# Reshaping a minibinder against a Corynebacterium metallo-endopeptidase

The target is an ImmA/IrrE family metallo-endopeptidase from Corynebacterium, or possibly one domain of it.

Target sequence: MGITVEDDYHGHLHPGDLGGYIHHNRLILLDPTLGAVNRRCTLAHELAHAIRGDIPSGNPHFDARAERAADQIAAELLISPTEYAAAETIYGPHTGAIARELGVTTHLLTVWRELFERARA

Starting minibinder, 77 residues: NKKKKKEEEEEEEEELFEEFKRFFLKMLKGAPEAKKEELKSIFADAVDKAEDIESPKERQKFMIEKLMELIEAAKKQ

A model of the two together, with the target as the first chain:
């Protein structure tokens, strides 16, 4: 395996990207300006790519599928049903407040909710 | 100044190590009760061995490998 994490001080990430996984190098890159919550979520997302062994295909359809799959794995790494239920009891359905309480981005919380709702259906 | 810089790099590496431990703990909390003893054993062993690794890069490689083992163990029936 041999995966390592480095901050992207040399500008290898595309503009707007918070992180990346480079399978050939077994390397996770993170935007060095990330705050703690964004860093946590981006690390989980890039670790998900490493778990999947993802390599960019150049095909937008396959790459979009890989991104959705990585988000789903990341959400499951970071959010538990018990903690979510407790936060929802306190804050109601307010996504931003729950995400702040759980220490995750609203994006990953939304991904997690979609997974959880599908599993209950 | 050189010592100060090294302390900051060590702090960043320790925060990353703490994030890996956080991932382990989240997975334990979400795991079926029947699997918690196995996963807890994997976690405790990984942390203990990782603390003996001097190289931050090698420690990262070790912890990520153990996270993947934990994920596999959590998924097995």
């Amino acid at each position: 395996m041999g995966i390592t994490v480095e901050d992207d001080y040399h500008g290898h990430l595309h503009p707007g990207d918070l992180g990346g996984y480079i399978h050939h190098n077994r390397l996770i890159l993170l935007d060095p300006t990330l705050g703690a919550v964004n860093r946590r979520c981006t690390l989980a997302h890039e670790l998900a790519h490493a778990i999947r062994g993802d390599i960019p295909s150049g095909n937008p359809h396959f790459d979009a599928r890989a991104e959705r799959a990585a988000d789903q794995i990341a959400a499951e790494l970071l959010i538990s049903p018990t903690e979510y239920a407790a936060a929802e009891t306190i804050y109601g359905p307010h996504t931003g407040a729950i995400a702040r309480e759980l220490g995750v981005t609203t994006h990953l919380l939304t991904v997690w909710r979609e997974l959880f709702e599908r599993a209950r259906a | 100044n050189k010592k100060k810089k090294k302390e900051e790099e060590e702090e960043e590496e320790e925060e990353l190590f703490e994030e890996f431990k956080r991932f382990f703990l989240k997975m334990l909390k979400g795991a079926p009760e029947a699997k918690k003893e196995e996963l807890k054993s994997i976690f405790a062993d990984a942390v203990d061995k990782a603390e003996d690794i001097e190289s931050p890069k090698e420690r990262q490689k070790f912890m990520i490998e153990k996270l993947m083992e934990l994920i596999e163990a959590a998924k097995k029936q």

The site combines the target's N-terminal segment, including a strand from T4 to E6, with a helical surface where L43, L47, I51 and L77 are flanked by charged R40 and E83. The binder meets it with helices 1 and 3. All structures and binding outcomes here are computational predictions, and none comes from an assay.

## K61F

K61F is expected to weaken binding. The lysine, on helix 3, lies against target G2 and T4. A rigid ring may fit poorly there, but the variant cannot be placed reliably enough to tell. The starting sequence remains the working design.

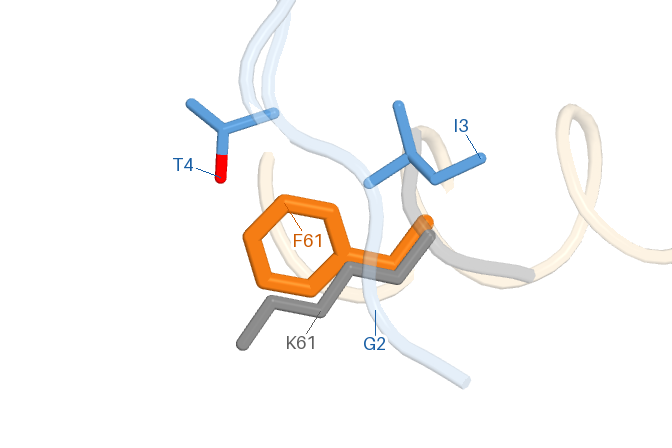
K61F beside target G2, I3 and T4, with the old side chain gray, the new one orange and target residues blue. Only one of the repeated predictions is pictured each time, with dashes for its possible hydrogen bonds; the text follows the consensus of the predictions, so the two can differ.

## R22V and Q60M

Once R22V and Q60M are introduced, the predicted interaction weakens sharply. Binder R22 sits close to the like-charged target R40, while binder Q60 hydrogen-bonds to the backbone of target V5. Losing that bond may outweigh any relief from repulsion, though the new pose is uncertain and the replacements cannot be separated. Neither is kept.

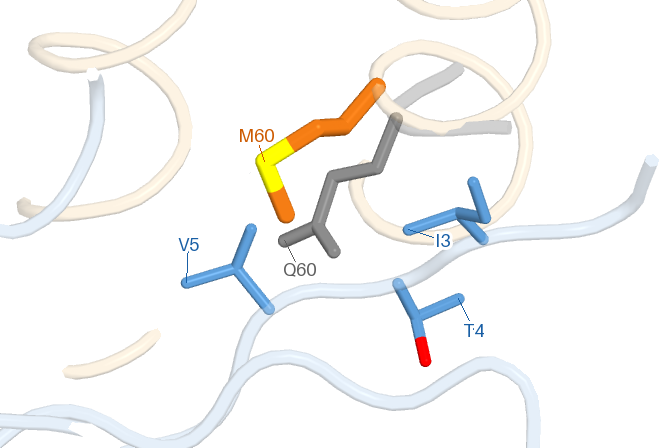
Q60M, laid onto the earlier pose, with target I3, T4 and V5.

## E51D and M68I

If E51D and M68I are introduced, modelled binding stays about the same. Binder position 51, on helix 2, makes no lasting contact. At 68, isoleucine keeps target M1 and I51 but loses I3, while binder L16 picks up target L43. This looks like an even trade, and the working design stands.

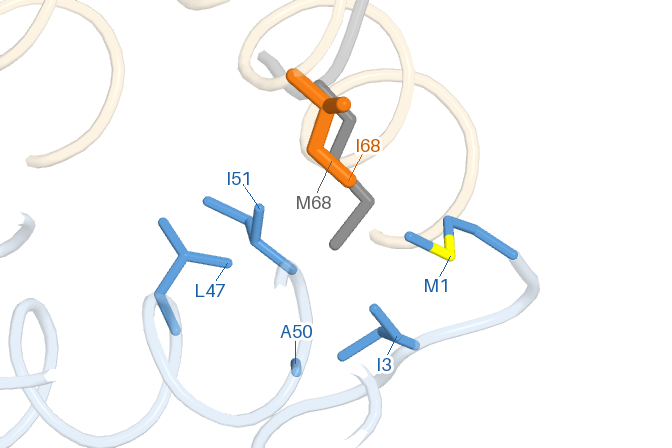
M68I with target M1, I3, L47, A50 and I51.

## F20H

Predicted affinity with F20H falls far below that of the working design. The phenylalanine, on helix 1, rests on target L43, and the variant has no dependable pose. Histidine is smaller and more polar, so presumably a poorer partner for leucine. F20 stays.

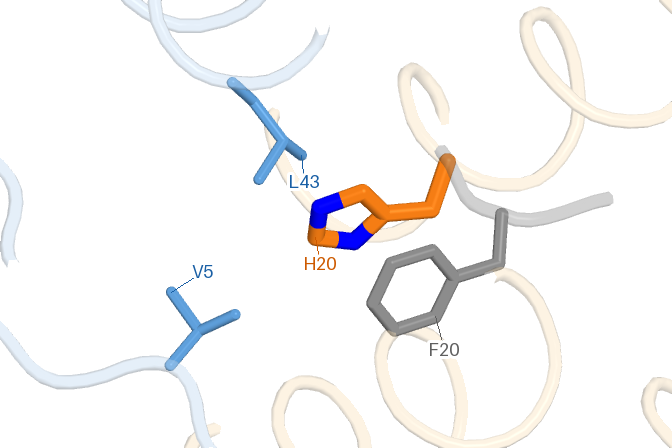
F20H with target V5 and L43.

## F20R and K57R

For the variant with F20R and K57R, computed binding deteriorates severely. No reliable pose emerges. Arginine could in principle preserve the salt bridge from binder K57 to target E6, so I suspect the charge introduced beside target L43, although the pair cannot prove it. Both are dropped.

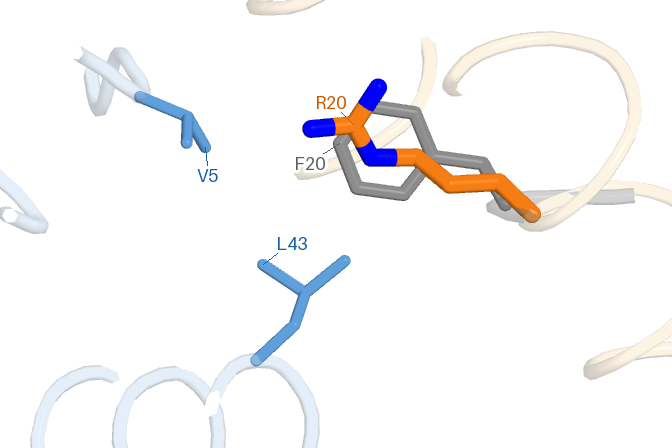
F20R, superposed on the earlier pose, with target V5 and L43.

## E19P and Q60F

E19P with Q60F is expected to weaken binding greatly. Proline cannot make the salt bridge from binder E19 to target R40 and may distort helix 1, while phenylalanine cannot replace glutamine's hydrogen bond to target V5. Either could explain why the variant has no settled position, and it is set aside.

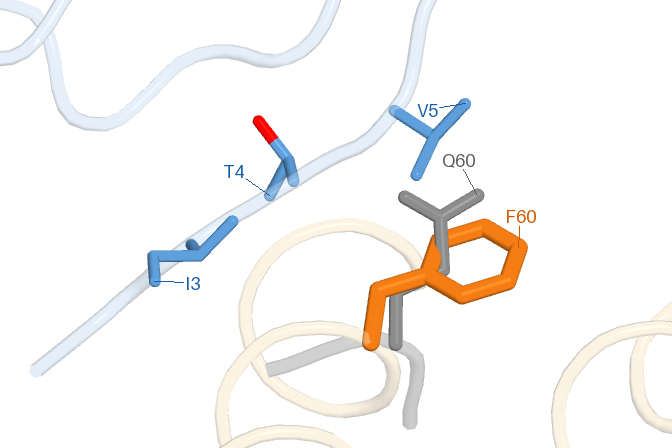
Q60F, laid onto the earlier pose, with target I3, T4 and V5.

## L67V

Once L67V is introduced, the modelled interaction becomes much weaker. L67, on helix 3, only grazes target L47, so its contacts do not explain the loss or the variant's uncertain pose. Valine is shorter and less comfortable in a helix, and may disturb the binder's own packing. Leucine is retained.

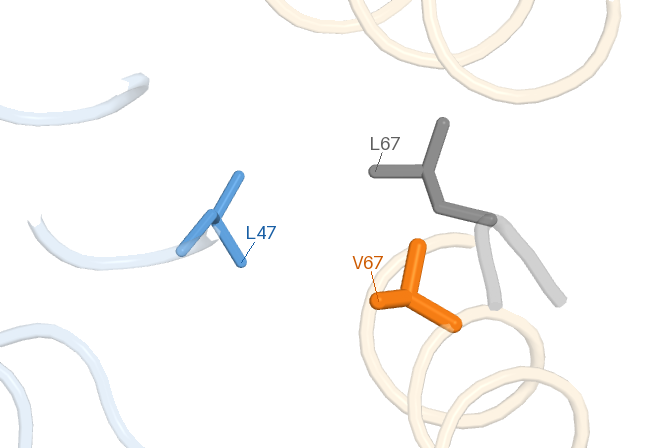
L67V beside target L47.

## F20M and K57P

If F20M and K57P are introduced, predicted binding drops steeply. Methionine is hydrophobic but offers target L43 no flat ring, and proline removes the charge paired with target E6 and may strain helix 3. Without a trustworthy pose, either remains a possible cause. The working design is unchanged.

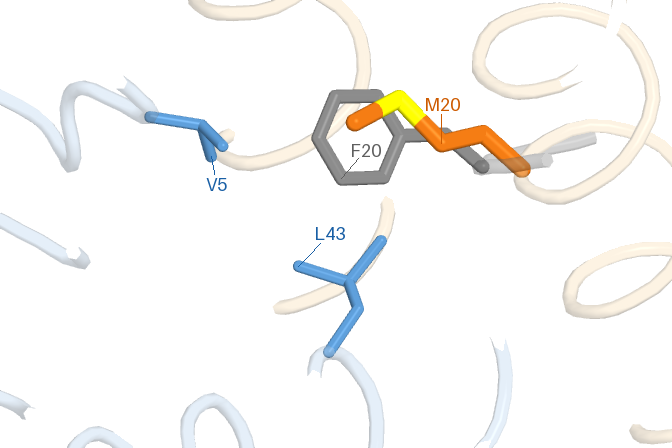
F20M with target V5 and L43.

## K29E and K61S

Predicted affinity with K29E and K61S rises far above that of the working design. Binder position 29 exchanges a salt bridge with target E83 for a hydrogen bond and packing with S80. Serine at 61 still touches target G2 and now hydrogen-bonds to the I3 backbone, suggesting that a small polar group suits this spot.

Elsewhere, binder F20 gains target L47, binder F23 and K26 gain target L77, and binder R22 no longer crowds the charge of target R40, though some packing on target L78 and I3 is lost. Neither replacement can be credited alone, and both enter the working design.

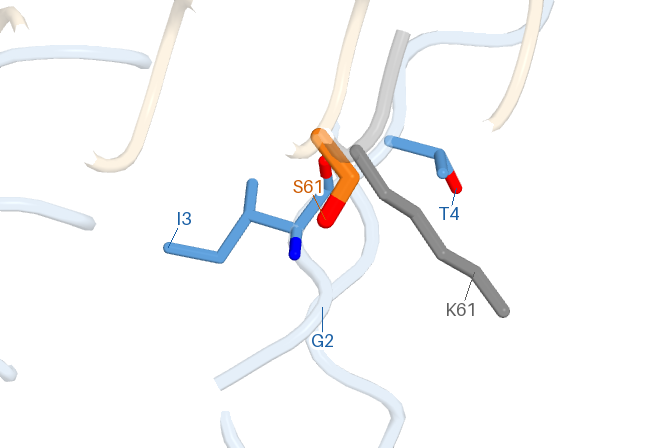
K61S with target G2, I3 and T4.

## K26M and K75L

For the variant with K26M and K75L, modelled binding deteriorates badly. Binder K26 lies along target L77 to S80, hydrogen-bonds to the L78 backbone and forms a salt bridge with E83. Methionine keeps only packing on E83. Leucine at binder position 75 likewise gives up a salt bridge, with target E76. These acidic residues appear to need positive partners, and both lysines stay.

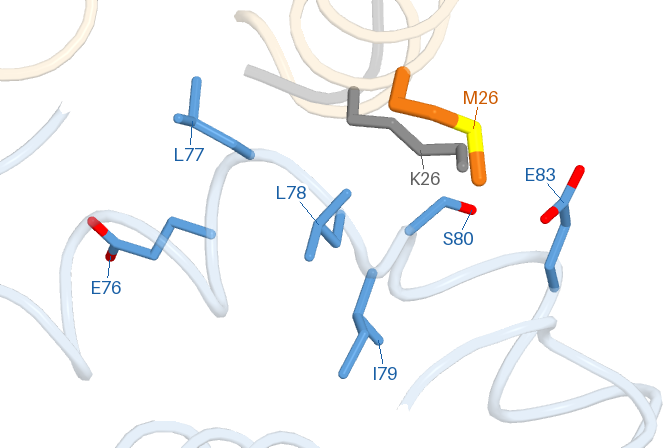
K26M with target E76, L77, L78, I79, S80 and E83.

## L16D

L16D is expected to weaken binding. The leucine, on helix 1, touches target V5, whereas aspartate forms a salt bridge with target R39, as binder E12 now does too. Exposed ion pairs may not repay the loss of hydrophobic contact, and the replacement is not kept.

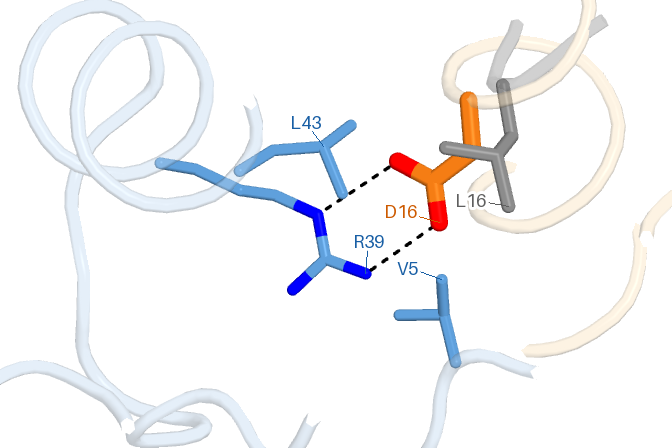
L16D with target V5, R39 and L43.

## G30N

Once G30N is introduced, the computed interaction strengthens. The glycine, on helix 1, merely brushes target P81. Asparagine lies against target E76 and hydrogen-bonds to W112 and the backbones of E76 and I79, while binder M27 gains a backbone hydrogen bond to target E76. An amide can both donate and accept, which plausibly suits this cluster of polar groups. N30 joins the working design.

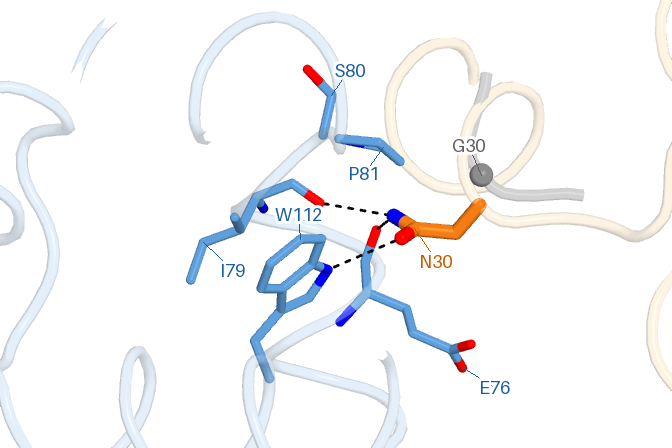
G30N with target E76, I79, S80, P81 and W112.

## E12N and M68R

If E12N and M68R are introduced, predicted binding is essentially unchanged. Asparagine removes a negative charge near target D7, and arginine still meets target I51, presumably through its aliphatic stem. Binder L67 gains target I51, but binder Q60 loses packing on target T4 and V5. The effects may cancel, and neither replacement is carried forward.

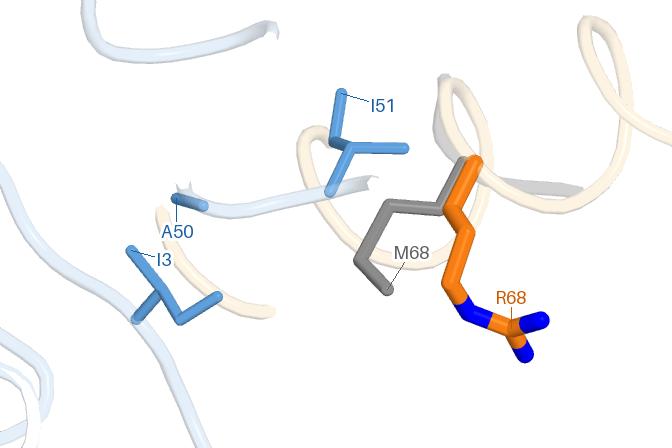
M68R with target I3, A50 and I51.

## M68I and I71V

Computed affinity with M68I and I71V improves on the working design. Both helix 3 positions touch target I51 before and after, and binder K57 regains its salt bridge with target E6. The more compact side chains may let the helix settle better. M68I was neutral earlier, but with a different partner and background, so that does not isolate I71V. Both are adopted.

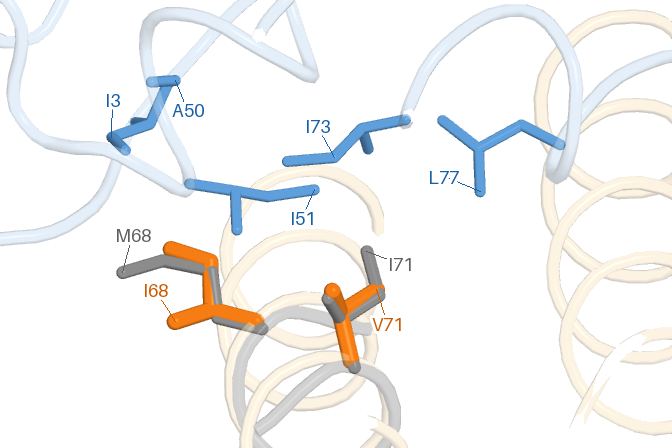
M68I and I71V with target I3, A50, I51, I73 and L77.

## L25A and E72L

For the variant with L25A and E72L, predicted binding holds about level. Binder position 25 has no persistent target contact either way, and leucine at 72 only skims target I51, apparently too lightly to matter. Neither is taken up.

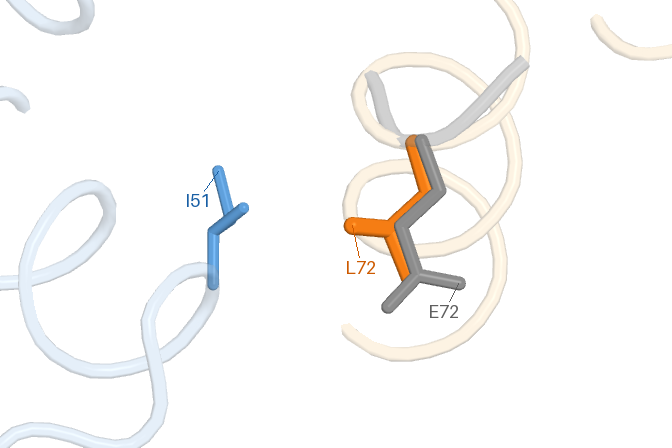
E72L beside target I51.

## K4S and V47I

K4S with V47I is expected to leave binding much as it is. These binder positions, on helices 1 and 2, make no sustained contact with the target before or after. The working design stays the same.

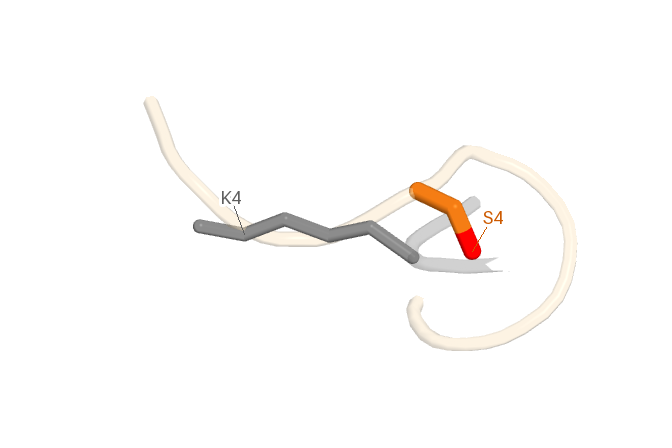
K4S, with no target residue close enough to be drawn.

## L16E and E29R

Once L16E and E29R are introduced, the modelled interaction weakens sharply. Glutamate at 16 trades light contact with target V5 and L43 for a salt bridge with R39, much as aspartate did. Arginine at 29 still touches target S80 but loses the hydrogen bond that glutamate by now makes to T82. Both changes may contribute, and neither is kept.

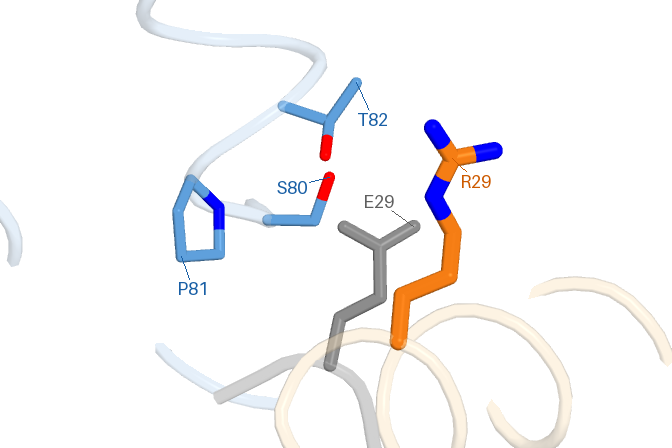
E29R with target S80, P81 and T82.

## K29E, G30N, K61S, M68I and I71V together

The best design of the run carries these five replacements. It is predicted to bind far better than the start, with a confidently modelled interface.

Final sequence: NKKKKKEEEEEEEEELFEEFKRFFLKMLENAPEAKKEELKSIFADAVDKAEDIESPKERQSFMIEKLIELVEAAKKQ

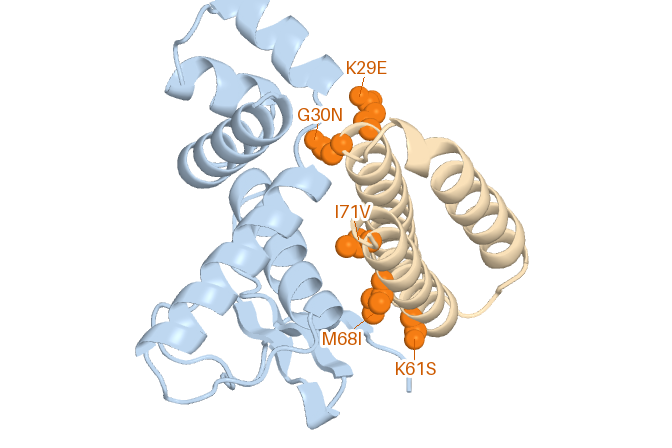
The final complex, with the target pale blue, the binder pale orange and side chains that differ from the start as orange spheres.

## What this target wants

The predictions favor a hydrophobic center with well-placed polar groups at its edges. Binder F20, F23 and M27 on helix 1, with I64, L67, I68 and V71 on helix 3, cover target L43, L47, I51 and L77. Phenylalanine is preferred at 20 and leucine at 67, while compact branched side chains do well together at 68 and 71.

Along the target's N-terminal segment, the models favor backbone hydrogen bonds from binder Q60 and a small S61, with binder K57 facing target E6. At the other edge, they favor an amide at binder position 30, glutamate at 29 beside target S80 and T82, and lysines at 26 and 75 for target E83 and E76. Binder E19 pairs with target R40.

The predictions argue against an acid at binder position 16, a polar residue at 20, phenylalanine at 61 and valine at 67. Less certainly, since these changes come in pairs, they also disfavor prolines in the contacting helices and hydrophobic replacements for the polar side chains at 26, 60 and 75.